Substitutions in a minibinder against a bacterial polymerase/histidinol phosphatase domain protein

The target is a bacterial polymerase/histidinol phosphatase N-terminal domain-containing protein.

Target sequence: MMLKGQLHTHTTCSDGNLTPQEVADVYTGMGFDFLAFTDHDHLLKASYRETIAAVRSELLIFFGVELTVPCSKGYVHVSRIEGERERLHIFNHPADCGLPLRETLRCIAEVAERFPLDTVEATSHGFPTPLFDIPGIGYPRVAADDSHDRSSCGRGWVEVDSAREKDAIILAIREGRFQNGHAGRSAASSGNRESLVQFV

Starting minibinder sequence: GRRARERARRRRAIERFAEISRKPAEQMSDPELELRDRVAVHLFEVVIGSDDLELLREAHDLLADDPDFEGAAQVVARLIDELE

Predicted starting complex, target first:
Amino acid sequence: MMLKGQLHTHTTCSDGNLTPQEVADVYTGMGFDFLAFTDHDHLLKASYRETIAAVRSELLIFFGVELTVPCSKGYVHVSRIEGERERLHIFNHPADCGLPLRETLRCIAEVAERFPLDTVEATSHGFPTPLFDIPGIGYPRVAADDSHDRSSCGRGWVEVDSAREKDAIILAIREGRFQNGHAGRSAASSGNRESLVQFV
Amino acid sequence: GRRARERARRRRAIERFAEISRKPAEQMSDPELELRDRVAVHLFEVVIGSDDLELLREAHDLLADDPDFEGAAQVVARLIDELE
Repeated sequence: MMLKGQLHTHTTCSDGNLTPQEVADVYTGMGFDFLAFTDHDHLLKASYRETIAAVRSELLIFFGVELTVPCSKGYVHVSRIEGERERLHIFNHPADCGLPLRETLRCIAEVAERFPLDTVEATSHGFPTPLFDIPGIGYPRVAADDSHDRSSCGRGWVEVDSAREKDAIILAIREGRFQNGHAGRSAASSGNRESLVQFV
Repeated sequence: GRRARERARRRRAIERFAEISRKPAEQMSDPELELRDRVAVHLFEVVIGSDDLELLREAHDLLADDPDFEGAAQVVARLIDELE
């Protein structure tokens, strides 16, 4: 069964413009099956877990945090997403490091020595980053929004082949049993706009 | 050279945040609170890459004194624990 999921969101618990309830409502309206909250760790208050737990939604809700992780080039972001027994760790938006691919790969390797990395994000602010979406990354590559407002919701997502259970979803993603979705992909495939196939 | 410049940059960020924090948050205007928050974020960003425990402890103590920066203080505290 293919489940549509969002793995990277921000709310008013950190630097996003929508409350957790509003974020859940937006993604419900977009036909998502699951959603992870991943607000910035250094901006959180002690009430964060209770605030996320208060969200009422038909979505399967994952609690998570975007961790600030030091590396030799400054710091990077790693999401930690919690199931019942499993944890999913995502190295976020490697393109945002502003480094050549080779140096970015070294940074990923540094983080992997300290964290049990499962996946790497293939998007930046929800947009594909094809220069960093390559087999040489060495991990399954997930699309996500990194959403901060309504306009940044629904750009990138995962479609996971899994039972509708938190740990099953995490295991499926870790094992690469998913496909990425992109909002611009369907627009690009329509064909007969000004940029149509007759000159490509 | 580079290590000394980074230490000086981090020391300046600590001093800037300490100066702004002398005024209690309850007495700050909205523009003053906005500036304080930016200075705190800058302090966090420059110290998170340091391995200087004395500098990290000083940054932690300043951030932990204010509940608005509890998350930042906890991240710095974890780094200190990993380096010890």

Every structure and binding effect described here is a computational prediction, not a measurement.

Trial 1 makes the substitutions D65G and G71E in the starting binder. Asp65, in helix 3, has no lasting contact with the target, while Gly71, in helix 4, forms a backbone-to-backbone hydrogen bond with target Leu44. The predicted effect of the pair is that binding gets weaker. The variant cannot be placed reliably on the target. A side chain at position 71 may crowd the close approach of the backbones, though D65G could also contribute.

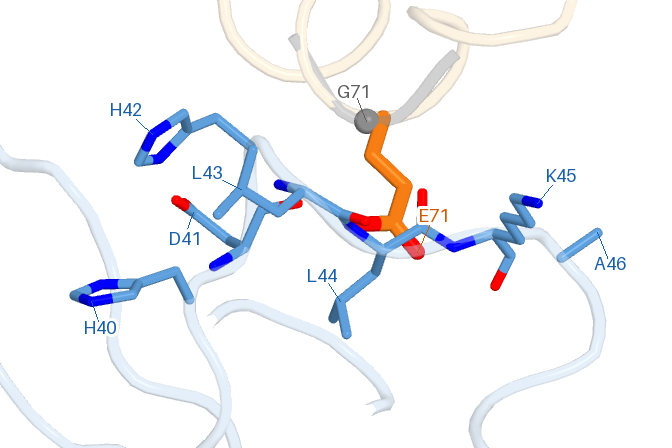
G71E is overlaid on the earlier design's pose near target His42, Leu43 and Leu44, with the old residue gray, the new one orange and the target's residues blue. Throughout, dashed lines are the polar contacts of just the one model drawn; a bond that most other predictions lack is treated as absent in the text.

Trial 2 tests A72Q in helix 4, where the backbone of Ala72 hydrogen-bonds to that of target His42. The variant's computed affinity sinks below that of the running best, still the starting design. No dependable binding arrangement emerges. Plausibly, there is room here for a methyl group but not for glutamine.

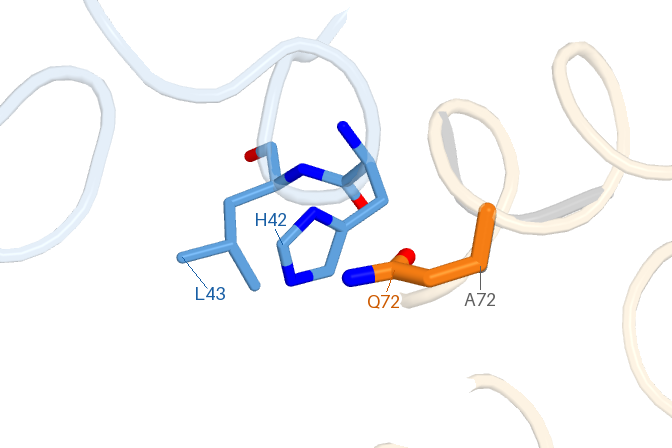
A72Q is overlaid on the earlier design's pose beside target His42 and Leu43.

Trial 3 combines E45F and I48N in helix 2. Glu45 has no regular partner, and Ile48 rests against target Pro70 and Tyr75. Together these substitutions are predicted to disfavor binding. The binder's position becomes uncertain. Polar asparagine would be a poor substitute for isoleucine against those rings, but its effect cannot be separated from that of E45F.

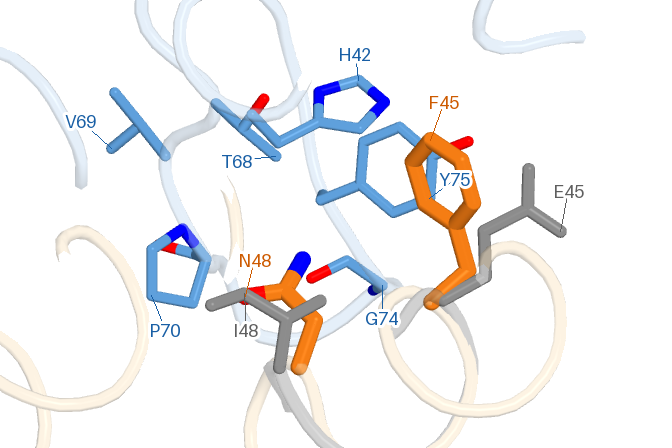
E45F and I48N are overlaid on the earlier design's pose, with target His42, Thr68, Pro70 and Tyr75.

Trial 4 pairs F44L with E70D. Phe44, in helix 2, lies against target His42 and Thr68, and Glu70, in helix 4, grazes target Leu44 and Ala46. Relative to the running best, this variant is predicted to bind worse. Its contacts cannot be assigned with confidence. Leucine may fail to replace the broad, flat surface of the phenylalanine ring.

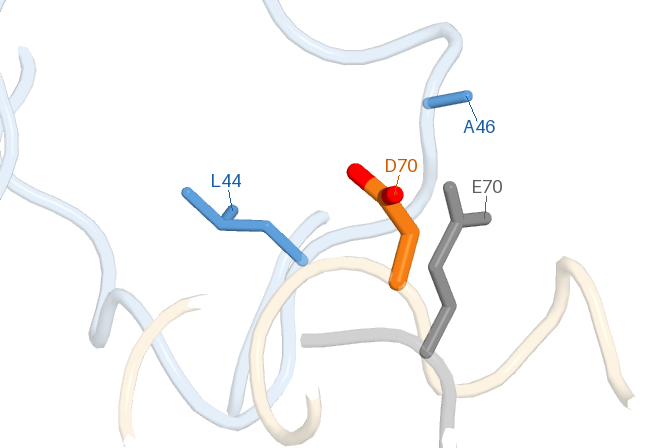
E70D is shown with target Leu44 and Ala46.

Trial 5 joins F44L to V75T. Like Phe44, the binder's Val75 touches target His42, and it also meets target Asp41. Per the model, the pair probably lowers affinity for the target. Again there is no trustworthy pose. Threonine keeps valine's shape but adds a hydroxyl that may be costly to bury, and F44L remains a suspect too.

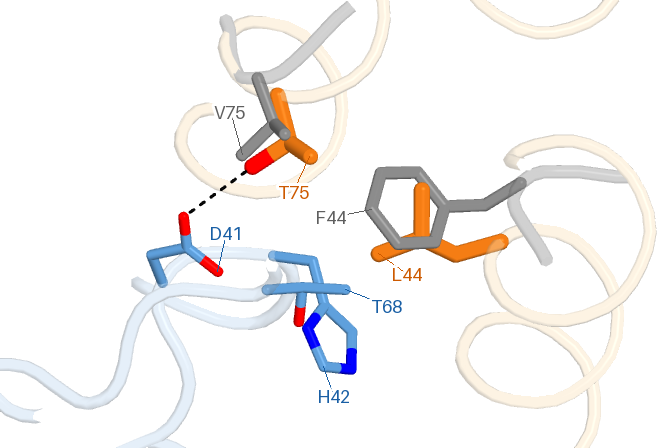
V75T and F44L appear with target Asp41, His42 and Thr68.

Trial 6 makes V41E in helix 2, where Val41 has no consistent contact with the target. The expected effect is that binding gets much stronger, and the variant becomes the running best. Glu41 hydrogen-bonds to target His42, while the binder's Glu70 now leans on target Lys45 and hydrogen-bonds to the backbone of Ala46. A carboxylate can accept a hydrogen bond from histidine, as valine cannot, and this link may steady the wider interface.

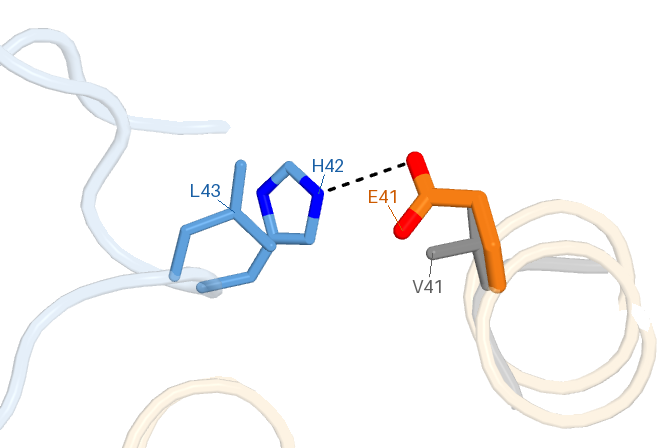
V41E is shown beside target His42 and Leu43.

Trial 7 adds E70W and G71S to that design. Glu70 engages target Lys45 and Ala46, and Gly71 bonds to the backbone of target Leu44. The variant's predicted affinity sinks far below the running best. Trp70 makes no sustained contact, whereas Ser71 presses against target His42 and Leu44 and still hydrogen-bonds to the Leu44 backbone. The cost could come from the contacts lost at position 70, crowding at 71, or both.

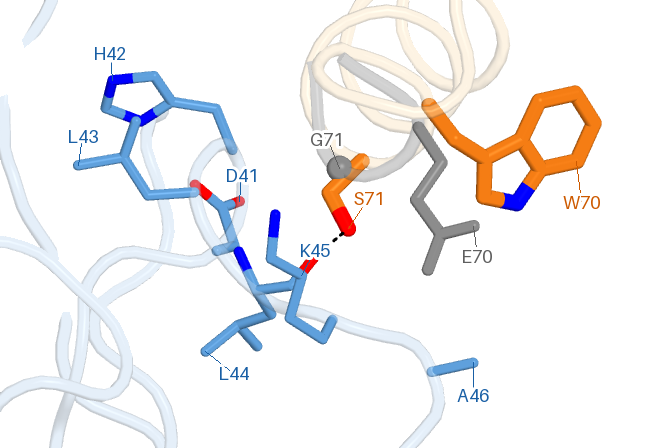
G71S and E70W appear along the target stretch from Asp41 to Ala46.

Trial 8 tries E70Y and Q74R in helix 4. Glu70 again starts against target Lys45 and Ala46, and Gln74 has no stable partner. The pair is predicted to favor binding, and both substitutions are carried forward. Tyr70 gives up the hydrogen bond but lies against both target residues, and the binder's Ile48 gains contact with target Pro70. Arg74 stays unengaged. The ring may suit the nonpolar parts of this target loop, or the shift toward positive charge may help.

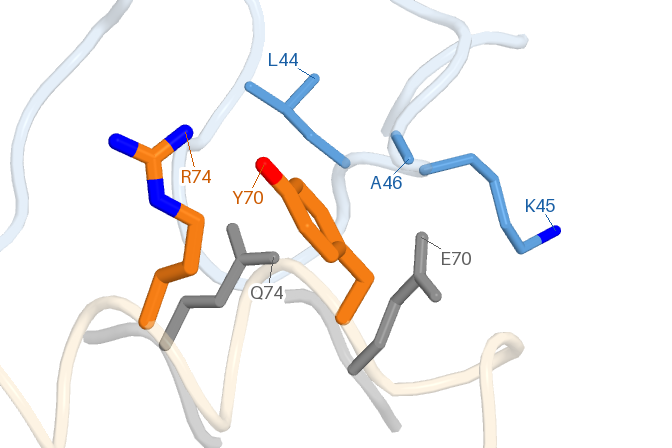
E70Y and Q74R are shown with target Leu44, Lys45 and Ala46.

Trial 9 makes D68E in a binder loop, where Asp68 sits against target Lys45. Relative to the running best, the variant is expected to bind about the same, and it is not kept. Glu68 forms a salt bridge with that lysine. The attraction may be offset by the cost of shedding water and ordering flexible side chains.

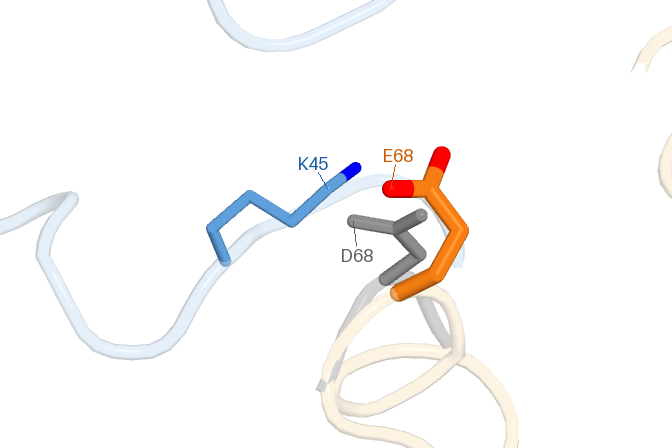
D68E is shown beside target Lys45.

Trial 10 combines Y70H and R78N. Tyr70 covers target Lys45 and Ala46, while Arg78, further along helix 4, forms a salt bridge with target Asp41 and a hydrogen bond to the backbone of target Thr68. Per the model, the pair probably lowers affinity. His70 keeps tyrosine's partners, but Asn78 loses its hold on the target. The loss of arginine's reach and charge is the likelier cause, although it is not tested alone.

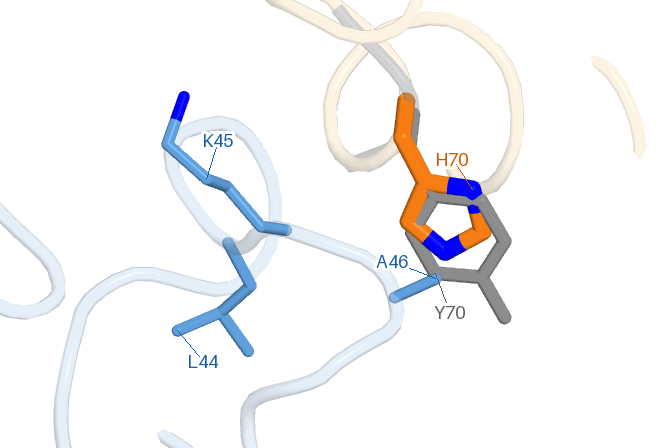
Y70H appears with target Leu44, Lys45 and Ala46.

Trial 11 introduces D65A and L79R. Asp65 has no lasting target contact, and Leu79, in helix 4, only brushes target Pro70. The predicted effect is that binding gets stronger, so both join the running best. Ala65 remains unengaged. Arg79 settles against target Pro70, which the binder's Ile48 no longer touches, and brings its positive charge near target Arg114. The new packing may outweigh that repulsion, or alanine may stabilize helix 3. The contacts do not settle which.

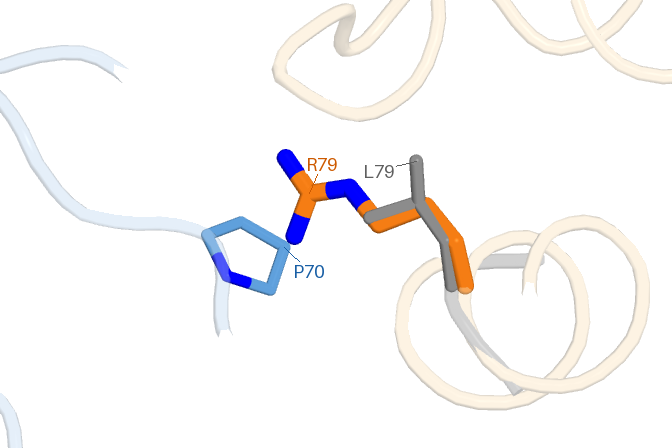
L79R is shown beside target Pro70.

Trial 12 makes G71E and A72M, replacing the residues whose backbones pair with target Leu44 and His42, respectively. The variant's modelled affinity falls far below the running best. The model finds no convincing way to seat it. This fits the idea that long side chains here hold the backbones too far apart for hydrogen bonding.

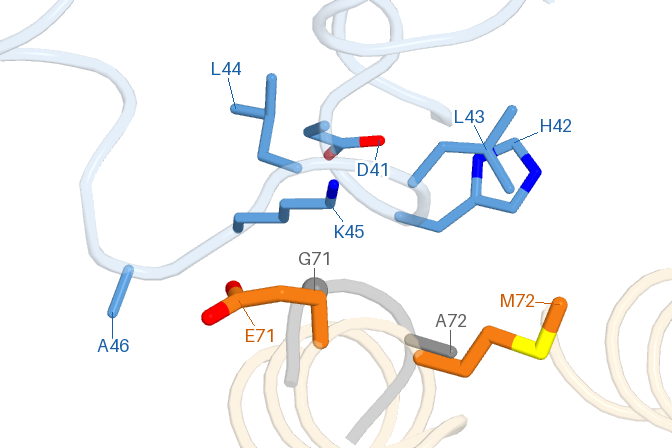
G71E and A72M appear along the target stretch from Asp41 to Ala46.

Trial 13 pairs E41Q with A72L. Both original residues hydrogen-bond to target His42, Ala72 through its backbone. These substitutions within the binding region are predicted to disfavor binding strongly. The resulting complex is too uncertain to read. Leucine may be too bulky at position 72, and neutral glutamine may be a weaker partner for histidine than glutamate is.

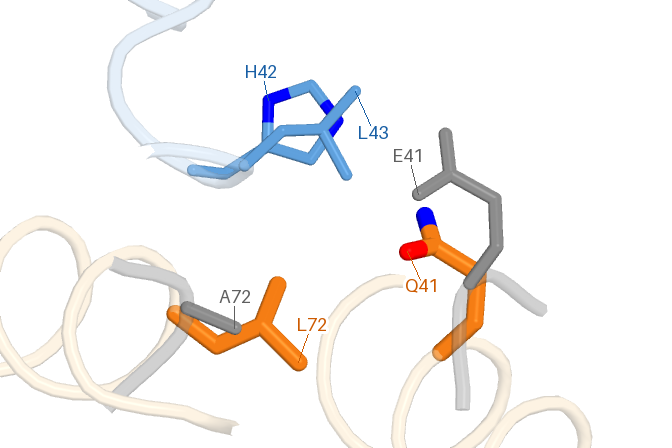
A72L and E41Q are shown with target His42 and Leu43.

Trial 14 tests D68N and V75I. Asp68 now only skims target Lys45, and Val75 fits against target Asp41 and His42. Relative to the running best, the variant is predicted to bind far worse. Asn68 makes a backbone hydrogen bond with target Lys45, and Ile75 touches target Asp41 but not His42. The binder's Arg78 loses its links to target Asp41 and Thr68, and its Glu82 loses a salt bridge to target Arg114. Isoleucine's extra carbon may push helix 4 out of position.

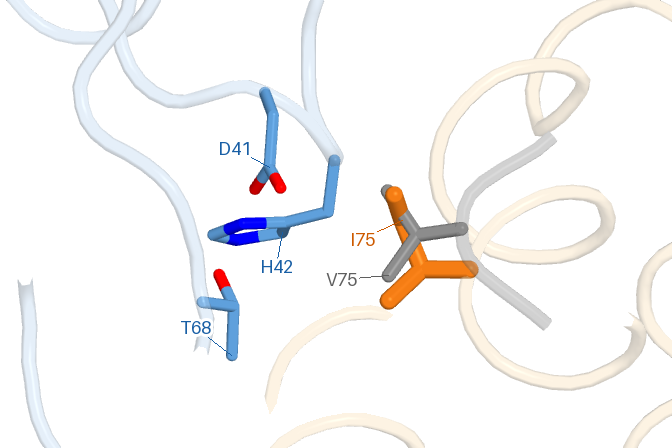
V75I appears with target Asp41, His42 and Thr68.

Trial 15 combines E41V and G71E, at residues that hydrogen-bond to target His42 and Leu44, respectively. Per the model, the pair probably lowers affinity sharply. No reliable placement is found. E41V reverses the substitution from trial 6, which could explain much of the loss, and Glu71 may add crowding.

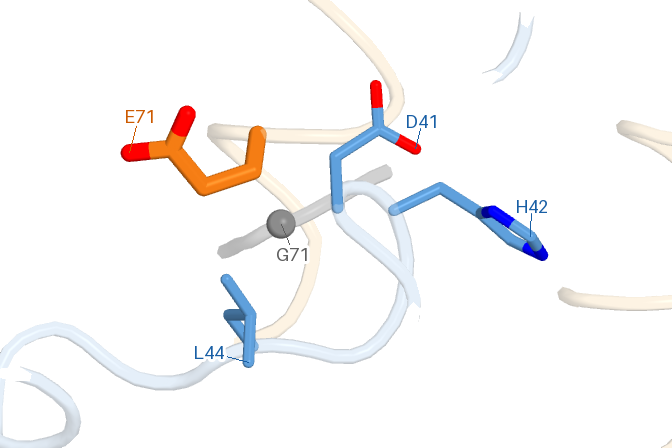
G71E is shown with target Asp41, His42 and Leu44.

Trial 16 makes D68N and Y70E. Asp68 lightly touches target Lys45, and Tyr70 rests on target Lys45 and Ala46. The expected effect is that binding gets neither stronger nor weaker, and the running best stands. Asn68 still grazes the lysine, while Glu70 lies against it and hydrogen-bonds to the Ala46 backbone. Elsewhere in the binder, Ile48 meets target Thr68, Arg74 bonds to the backbone of target Asp41, and Gly71 loses its bond to target Leu44. These changes may cancel. Since D68N is tolerated here, V75I looks the likelier cause of the drop in trial 14.

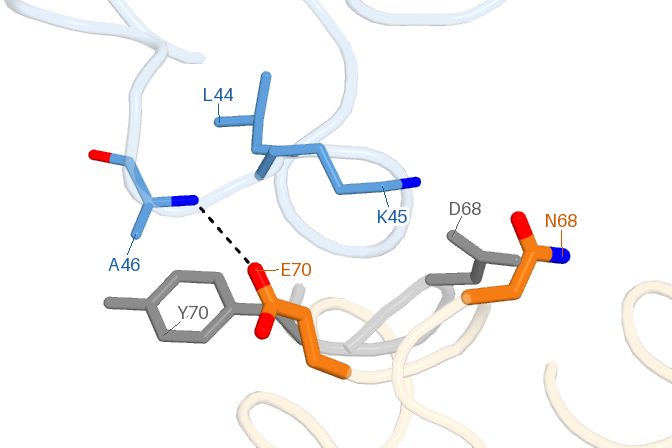
Y70E and D68N appear with target Leu44, Lys45 and Ala46.

Trial 17 pairs F44L with E82A. Phe44 lies against target His42 and Thr68, and Glu82 forms a salt bridge with target Arg114. The variant's computed affinity sinks far below the running best. The new leucine retains only His42, and Ala82 scarcely reaches target Pro70 and Arg114. The binder's Glu41 loses target His42, and its Arg79 loses target Pro70. Backbone hydrogen bonds appear from Ile48 to target Tyr75 and from Pro67 to target Ala46, while Arg74 nears the like-charged target Arg80. The binder seems to shift once both ring and salt bridge are gone.

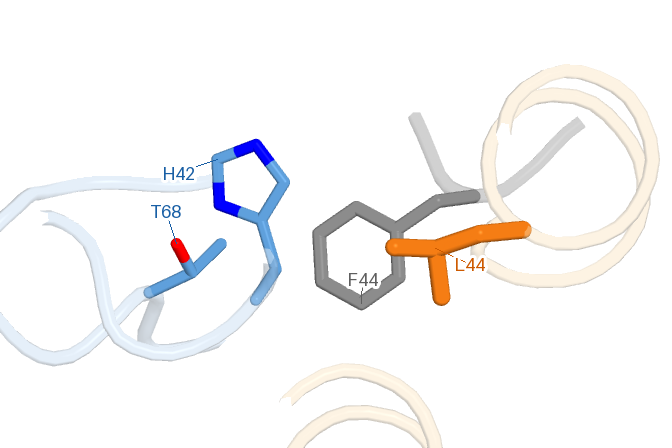
F44L is shown beside target His42 and Thr68.

The best design overall is the one from trial 11, carrying V41E, D65A, E70Y, Q74R and L79R. It is predicted to bind far better than the starting design, and its interface is modelled with confidence.

Final sequence: GRRARERARRRRAIERFAEISRKPAEQMSDPELELRDRVAEHLFEVVIGSDDLELLREAHDLLAADPDFYGAARVVARRIDELE

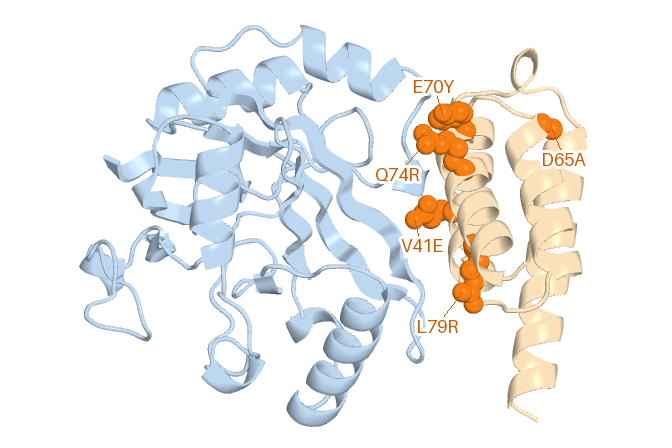
The whole final complex has the target in pale blue and the binder in pale orange, with side chains that differ from the start as orange spheres.

The predictions favor a binder whose helices 2 and 4 close around target His42. The clearest preference is for glutamate at binder position 41, hydrogen-bonded to that histidine. Alongside it they favor an aromatic ring at 44, a nonpolar side chain at 48 facing target Tyr75, and valine at 75, although each of these is changed only in combination. Glycine at 71 and alanine at 72 appear to let the binder's backbone reach the target's. Further along, Arg78 and Glu82 supply charges opposite to target Asp41 and Arg114, and Arg79 rests on target Pro70. The edge near target Lys45 seems more forgiving, accepting aspartate or glutamate at binder position 68 and, with asparagine there, glutamate in place of Tyr70.

The predictions argue against enlarging Ala72. With less certainty, because the substitutions come in pairs, they also argue against adding a side chain at 71, placing tryptophan at 70, shrinking Phe44, making Ile48 polar, making Val75 larger or polar, and removing the binder's charges at 78 or 82.